The target is the uncharacterized protein YnaB from Bacillus subtilis.

Target sequence: MEDATFHFKDPASPQEISDIEQKLGVTFPNDYKEFLLQHNGMEMFDGIEILSLEGIIEYNEVQDFPEGYVLIGYHFDGRYVIDTNKSKNGLGYMLYLDSIDDIEDAINLDSNFEIWFDMLVSLNGTKYWEVNPNLQEYYKLVSE

Starting nanobody binder, numbered sequentially along its chain: QWQLVESGGGLVQAGGSLRLSCTASGFTVSNFLMGWYRQTAGNEREWVAFINISGSTIYADSVKGRFTISRDNAKNTVYLQMNSLKPEDTAVYYCATGFLGRLLRGSWGQGTPVTVSS

Structure prediction before any mutation:
Amino acid sequence: MEDATFHFKDPASPQEISDIEQKLGVTFPNDYKEFLLQHNGMEMFDGIEILSLEGIIEYNEVQDFPEGYVLIGYHFDGRYVIDTNKSKNGLGYMLYLDSIDDIEDAINLDSNFEIWFDMLVSLNGTKYWEVNPNLQEYYKLVSE
Amino acid sequence: QWQLVESGGGLVQAGGSLRLSCTASGFTVSNFLMGWYRQTAGNEREWVAFINISGSTIYADSVKGRFTISRDNAKNTVYLQMNSLKPEDTAVYYCATGFLGRLLRGSWGQGTPVTVSS
Repeated sequence: MEDATFHFKDPASPQEISDIEQKLGVTFPNDYKEFLLQHNGMEMFDGIEILSLEGIIEYNEVQDFPEGYVLIGYHFDGRYVIDTNKSKNGLGYMLYLDSIDDIEDAINLDSNFEIWFDMLVSLNGTKYWEVNPNLQEYYKLVSE
Repeated sequence: QWQLVESGGGLVQAGGSLRLSCTASGFTVSNFLMGWYRQTAGNEREWVAFINISGSTIYADSVKGRFTISRDNAKNTVYLQMNSLKPEDTAVYYCATGFLGRLLRGSWGQGTPVTVSS
């Protein structure tokens, strides 16, 4: 059976998103907000989590990140982070940190939330940046 | 030009079946995460089903066991087989690349309307 181990959560409201942005002093990227309006977090592939807004508050309290960096998910003990300082321009704002990495050691995924999510799901939760899958066709589509 | 054209919608009685088609031109469907989405009047679009590059399929809970997504690479076409249809399946159905349906220049097609009568 190829049904995914996916658990999508109920939508966030625009007010819930705005409240968290205000609390954290950030502006989330539009594509990430569009995801949250459909699903306030999710779990997939038995070890990958996109945090709910409540989880974002909880888990970011223990991170020692510079201003504007927001933990939004886990890949086992690895971490997915949005650099909100870059997201206004649509630049590569998605980062991956291993469990022991500091922010200076983050891998830039050269993607926004939408590309990252689609690539991760497309490749069954594989860390595609480590195995260099056929990303050129995807980036060609997105870069138009 | 990159295009997706949905077809196969119509009027059907509850308990019936329909098969929707999504034919692509300008790109190869098997190279992308392909999905079906639906929208009812006054609501946001909701995801229905995905088929990924490796052929793995993923379904929304509301359609699991009733709908099947598939593709025919020779025809560059993605299908949605909808069985045991319910009135709450009434919607306009859209095909798109990606979860948010925007990787093809961020636009949605016209869709194919499905009406399930009680």

All structures and effects on binding described here are computed estimates, not measured results.

True or false: mutating the binder's Ile58 to Tyr strengthens predicted binding to the target.

Result: True, predicted binding improves greatly. In CDR2, Ile58 rests against the target's Ala4 and Phe6. Tyr keeps Phe6, trades Ala4 for Phe45 and hydrogen bonds to target Asn124, while the binder's Trp47 also reaches Phe6. An aromatic ring probably suits these phenylalanines better than a short branched chain does. This variant becomes the parent sequence.

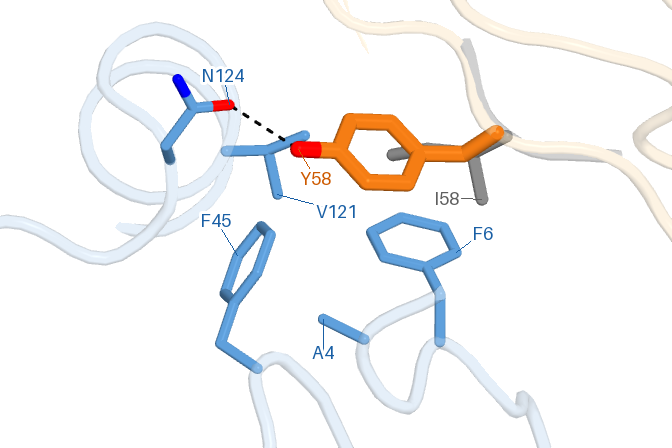
Ile58 to Tyr, with the old side chain gray, the new one orange and target residues, including Phe6, Phe45 and Asn124, blue. Here and below, any dashes link polar atoms that lie close in one sampled model; the text follows the consensus of the predictions, so the two can differ.

What is your verdict on Arg102 to Asn in the binder's CDR3: a help, a hindrance, or neither for predicted binding?

Result: Neither, really. Arg forms salt bridges with the target's Glu34 and Glu114, whereas Asn lies against Glu114 and hydrogen bonds to it. These neutral bonds, with new contacts elsewhere, may make up for the lost charge pairing. The parent sequence keeps Arg.

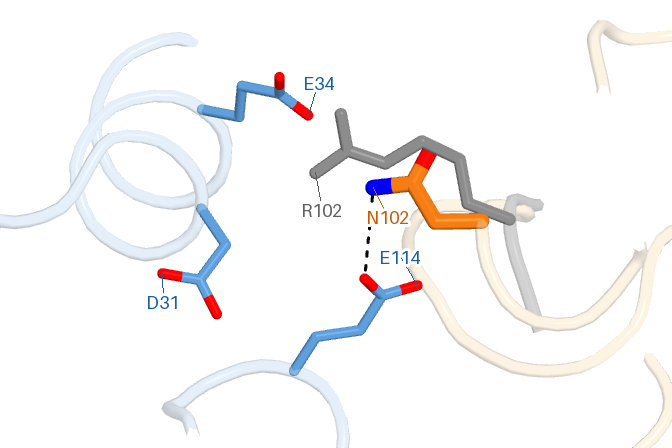
Arg102 to Asn, beside target Asp31, Glu34 and Glu114.

How does Ser56 to Tyr in CDR2 alter the way the binder recognises the target?

Result: Predicted recognition is essentially unchanged. Ser hydrogen bonds to target Asn124, while Tyr lies across Met1, Glu2 and Asn124. The binder's Asn52 and Tyr58 also give up some hydrogen bonding, which may cancel any benefit of the larger surface. Ser stays.

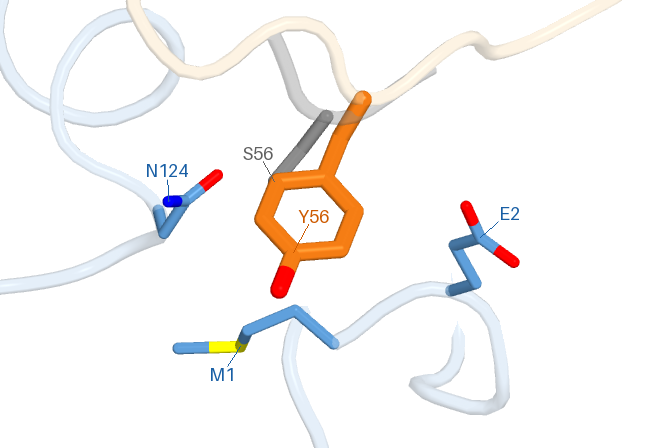
Ser56 to Tyr, beside target Met1, Glu2 and Asn124.

True or false: Arg105 to Glu in the binder's CDR3 is expected to strengthen binding.

Result: False; modelled binding is about the same. Neither residue holds a lasting contact with the target in this comparison, which probably explains why reversing the charge matters so little. The mutation is not kept.

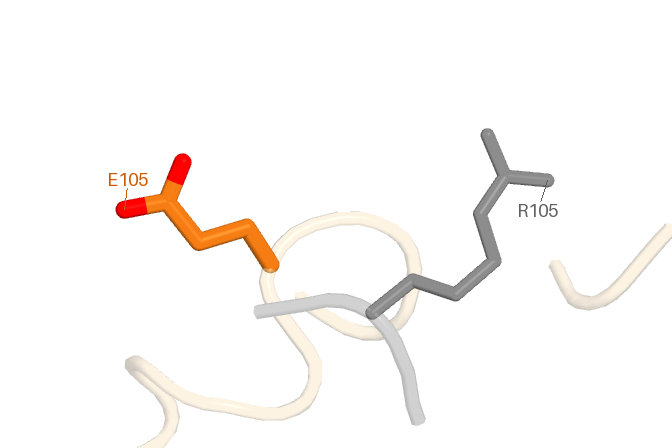
Arg105 to Glu, with no target residue near enough to draw.

Is Asn52 to Ser in the binder's CDR2 a help, a hindrance, or neither?

Result: A large hindrance to predicted binding. Asn sits against target Ser122 and hydrogen bonds to Asn124 and to the backbone of Val121 and Ser122. Ser still touches Ser122 and bonds to Asn124, but loses the backbone bonds. Its short hydroxyl side chain probably cannot span the partners that an amide can. Asn stays.

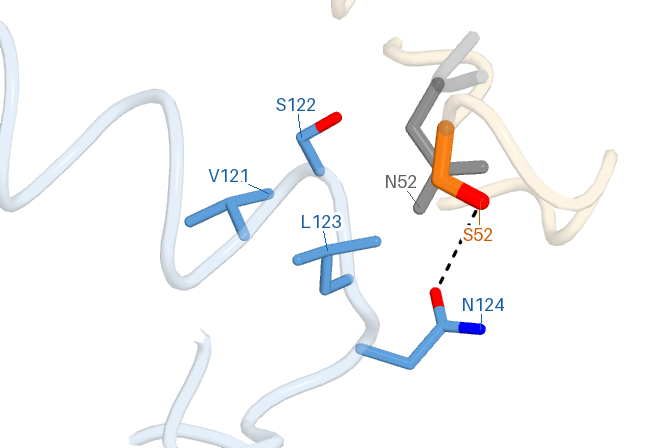
Asn52 to Ser, beside target Val121, Ser122 and Asn124.

How does the binder's Asn52 to Met mutation affect recognition of the target?

Result: Predicted recognition worsens sharply, and the variant is set aside. The binder has no reliable placement, so its new contacts cannot be described. Met lacks the amide that bonds to target Val121, Ser122 and Asn124, a plausible cause of the decline.

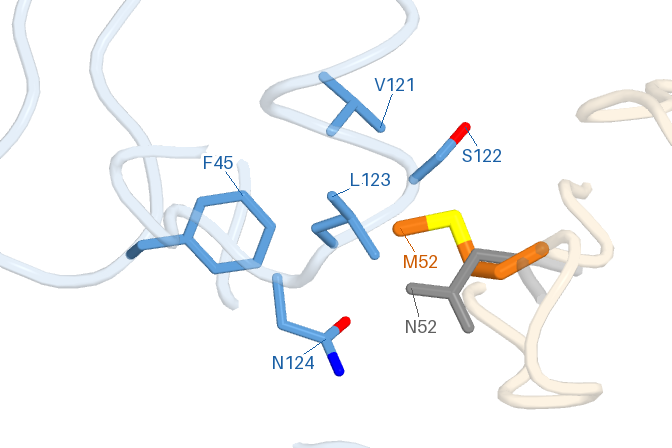
Asn52 to Met, with target Phe45 and Val121 through Asn124.

True or false: Ser54 to Leu in the binder's CDR2 strengthens modelled binding.

Result: True, binding is predicted to improve. Ser hydrogen bonds to target Asn124, whereas Leu nestles against both Leu123 and Asn124. Nonpolar contact with the target's leucine seems worth more than the polar bond, for which water can compete. Leu54 joins Tyr58 in the parent sequence.

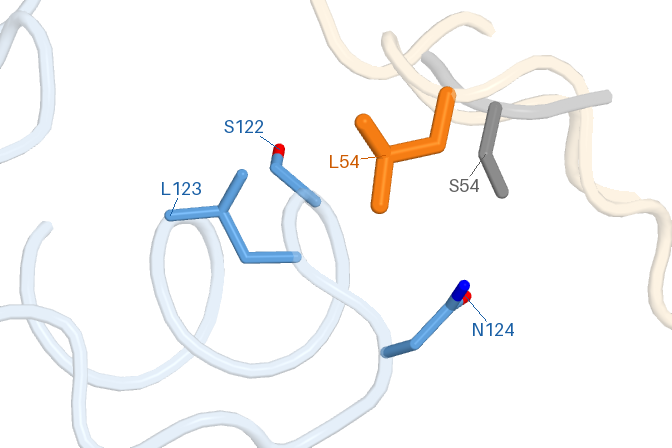
Ser54 to Leu, beside target Ser122, Leu123 and Asn124.

Could you give a verdict on Ile53 to Leu in the binder's CDR2: a help, a hindrance, or neither?

Result: Neither, according to the prediction. Ile touches target Ser122 and Leu123. Leu loses Leu123 but stays against Ser122, and its backbone hydrogen bonds to that residue's backbone. The two side chains are alike in size and greasiness, so this looks like an even trade. Ile is retained.

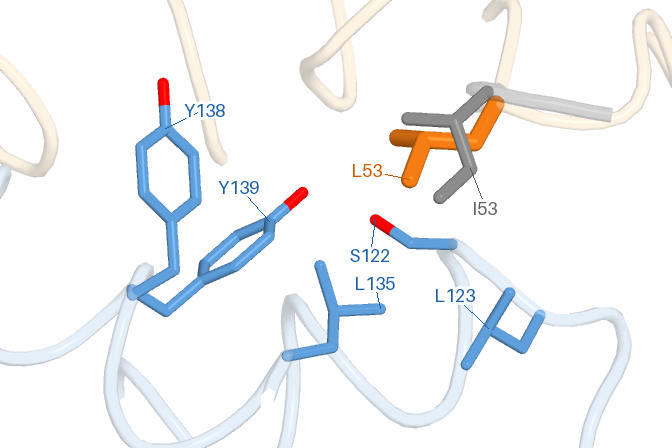
Ile53 to Leu, with target Ser122, Leu123, Leu135, Tyr138 and Tyr139.

How does Phe99 to Asn in CDR3 change the binder's recognition of the target?

Result: Computed recognition hardly changes. The Phe ring lies among target Phe8, Phe35, Gln38, His39 and Phe117. Asn keeps only Phe117, along with the hydrogen bond from its own backbone to target Asp118. The contacts do not explain why losing so much aromatic packing costs so little. The parent sequence keeps Phe.

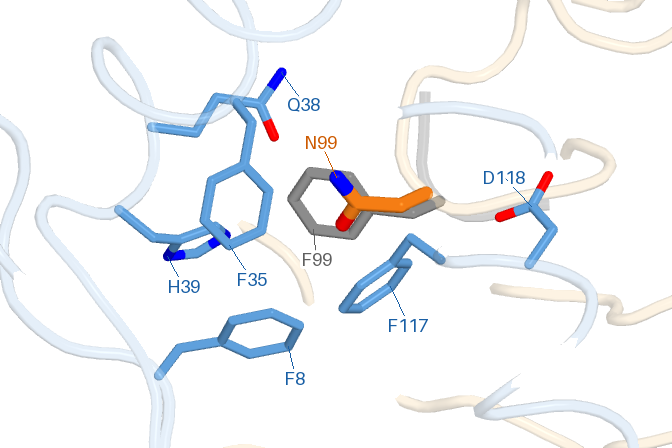
Phe99 to Asn, among target Phe8, Phe35, Gln38, His39, Phe117 and Asp118.

True or false: with Leu54 now in the binder, Asn52 to Ser strengthens predicted binding.

Result: False; predicted binding gets much weaker. This time Ser preserves the hydrogen bonds to target Asn124 and the Ser122 backbone, yet it still misses the Val121 backbone. That shared loss suggests the Val121 bond is an important part of what Asn provides. The mutation is dropped.

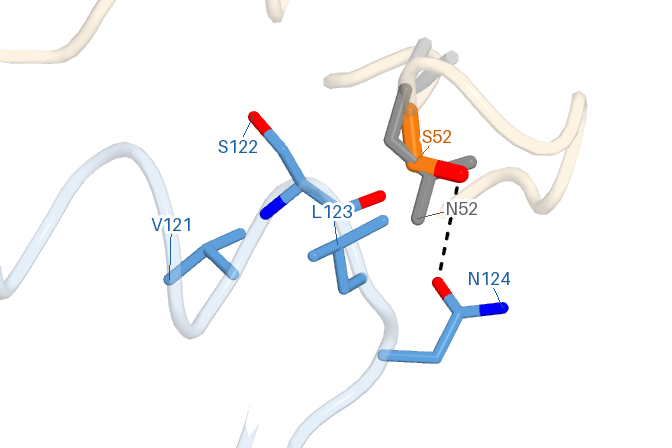
Asn52 to Ser in the Leu54 background, beside target Val121 through Asn124.

Would you call Gly98 to Tyr in the binder's CDR3 a help, a hindrance, or neither?

Result: A severe hindrance to modelled binding. Gly only grazes target Asp118. Tyr reaches target Phe35 and Phe117, but the binder shifts, its Phe99 leaving target Phe8 and its Leu54 leaving target Asn124. There is probably no room for a ring without disturbing the fit elsewhere. Gly stays.

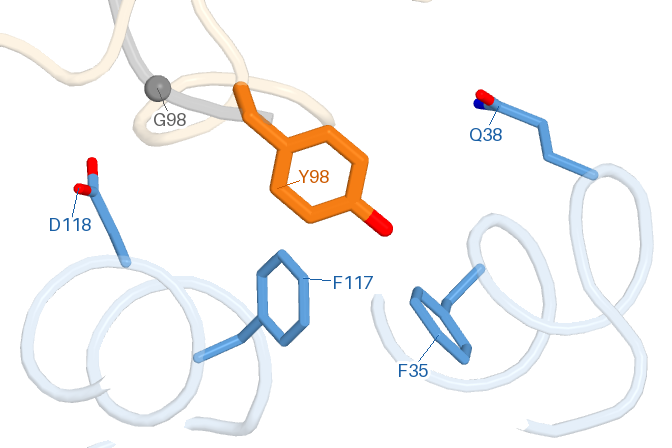
Gly98 to Tyr, beside target Phe35, Gln38, Phe117 and Asp118.

How does Leu104 to Arg in CDR3 alter the way the binder recognises the target?

Result: Predicted recognition improves. Leu leans on target Leu141, while Arg hydrogen bonds to the Val142 backbone and forms a salt bridge with Glu144. The binder's Phe32 also moves from target Leu141 to Tyr139 and Val142. A positive charge complements the target's acidic end, but the gain could equally come from removing Leu and letting its neighbours resettle. Arg104 enters the parent sequence.

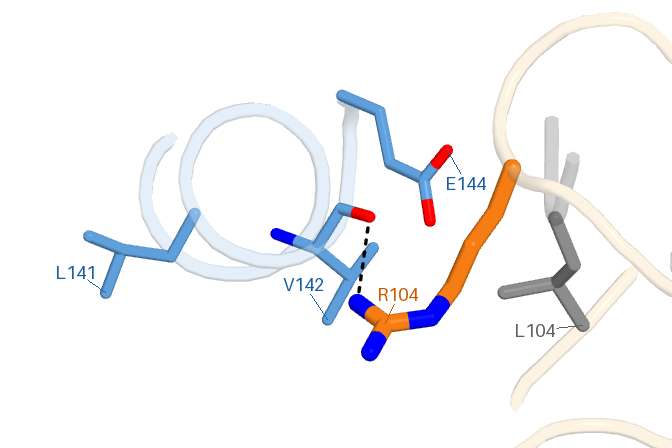
Leu104 to Arg, beside target Leu141, Val142 and Glu144.

True or false: Phe32 to Tyr in the binder's CDR1 is predicted to strengthen binding.

Result: False; computed binding gets weaker. Phe fits against target Tyr138, Tyr139 and Val142. Tyr keeps the latter two but meets Tyr138 through a hydrogen bond instead, and CDR3 loses backbone bonds to target Glu114. The added hydroxyl may sit poorly on this largely nonpolar patch. Phe is retained.

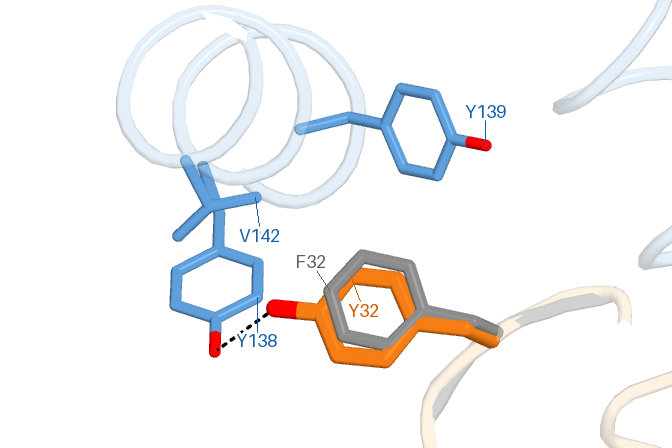
Phe32 to Tyr, beside target Tyr138, Tyr139 and Val142.

What is your verdict on the binder's Phe32 to Val: a help, a hindrance, or neither?

Result: Probably a hindrance to predicted binding. Val merely brushes target Tyr138 and Tyr139 and no longer reaches Val142. It appears too short to cover the surface that the ring occupies, and the parent sequence is unchanged.

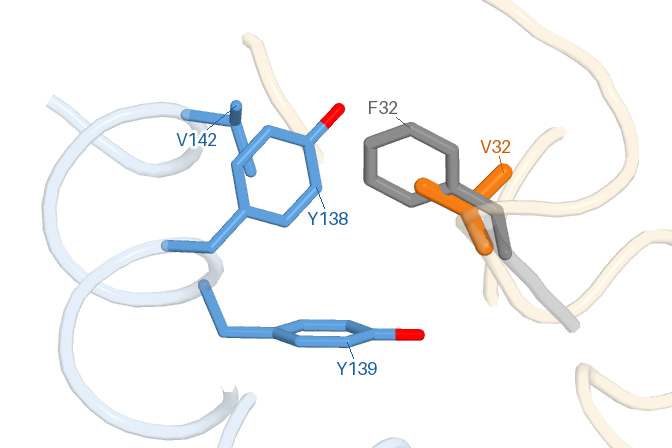
Phe32 to Val, beside target Tyr138, Tyr139 and Val142.

What does Asn52 to Leu do to the binder's recognition of the target?

Result: Modelled recognition becomes far worse, and no trustworthy arrangement of the complex emerges. Leu is close to Asn in size, but its side chain cannot hydrogen bond to target Val121, Ser122 or Asn124. Filling the space is apparently not enough, and Asn stays.

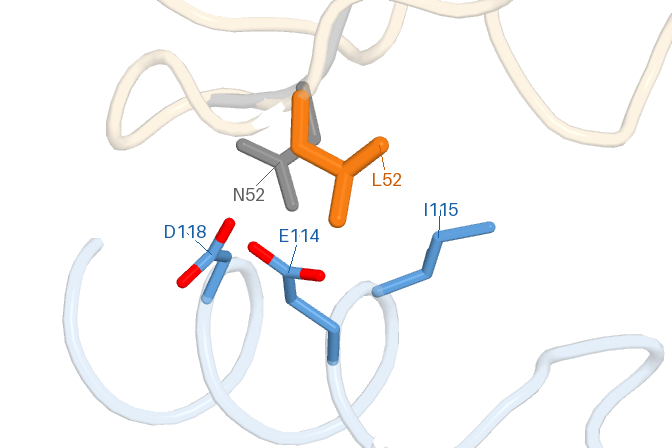
Asn52 to Leu, with the old binder laid onto the new pose and target Glu114, Ile115 and Asp118 drawn.

True or false: the binder's Arg104 to Gly mutation strengthens predicted binding.

Result: False; predicted binding is essentially unchanged. Gly gives up the bond to target Val142 and the salt bridge with Glu144, and makes no stable contact of its own. This suggests that the earlier gain owes more to losing Leu than to Arg's own bonds. The parent sequence keeps Arg.

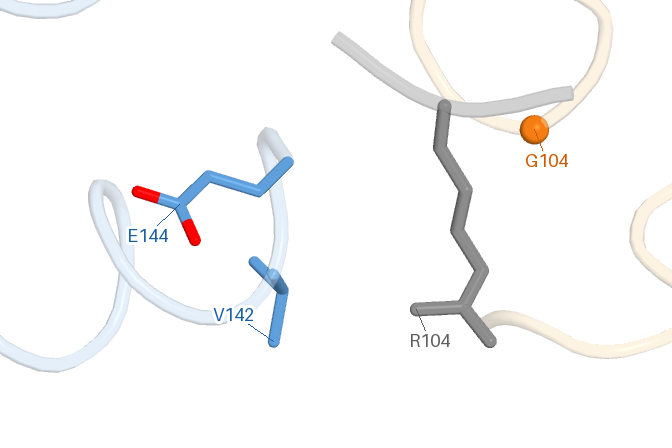
Arg104 to Gly, beside target Val142 and Glu144.

With Arg104 also in the binder, is Asn52 to Ser a help, a hindrance, or neither?

Result: A hindrance to computed binding. Ser keeps its contact with target Ser122 and its bond to Asn124, but loses the bonds to the Val121 and Ser122 backbone. The binder's Arg104 also parts from target Glu144. Short reach is again the likely problem, and the mutation is not kept.

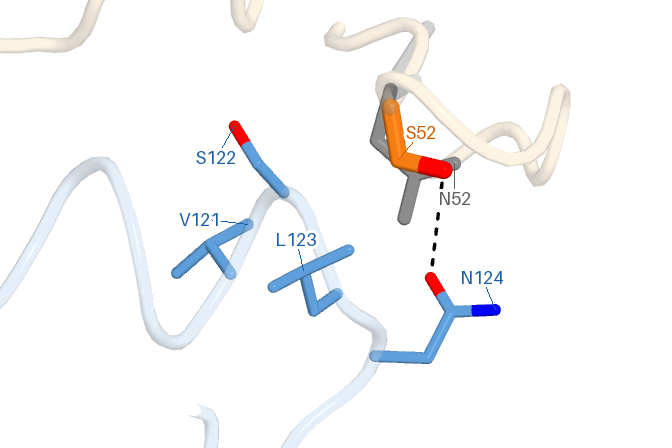
Asn52 to Ser in the Arg104 background, beside target Val121 through Asn124.

Which design comes out best overall?

It carries Ile58 to Tyr, Ser54 to Leu and Leu104 to Arg. It is predicted to bind far better than the starting nanobody, with a confidently modelled interface.

Its sequence: QWQLVESGGGLVQAGGSLRLSCTASGFTVSNFLMGWYRQTAGNEREWVAFINILGSTYYADSVKGRFTISRDNAKNTVYLQMNSLKPEDTAVYYCATGFLGRLRRGSWGQGTPVTVSS

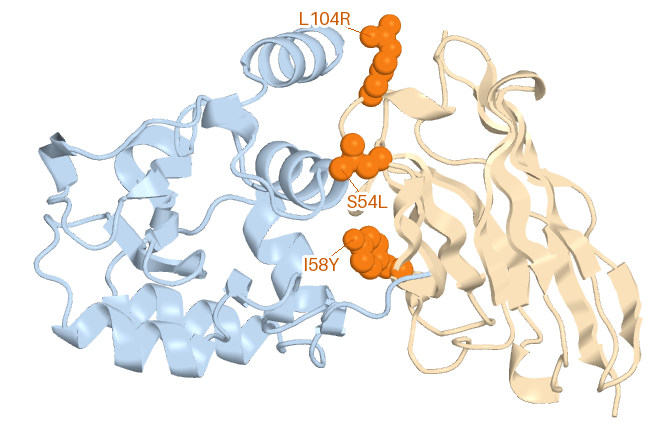
The whole final complex, with the target pale blue, the binder pale orange and the side chains that differ from the start as orange spheres.

What does this target want from a binder?

The predictions favor a CDR2 fitted to the target's stretch from Val121 to Asn124. That means Asn at binder position 52 to bond with the backbone, a nonpolar Leu at 54 against target Leu123, and an aromatic Tyr at 58 against target Phe6 and Phe45. Elsewhere in the binder they favor Phe at 32, facing target Tyr138, Tyr139 and Val142, a tiny Gly at 98, and Arg or Gly over Leu at 104.

Binder positions 53, 56, 99, 102 and 105 each tolerate the one substitution tried, so extensive contacts alone do not mark a residue as essential. The changes the predictions disfavor are Ser, Met or Leu at 52, a bulky ring at 98, and an added hydroxyl or, probably, a small side chain at 32.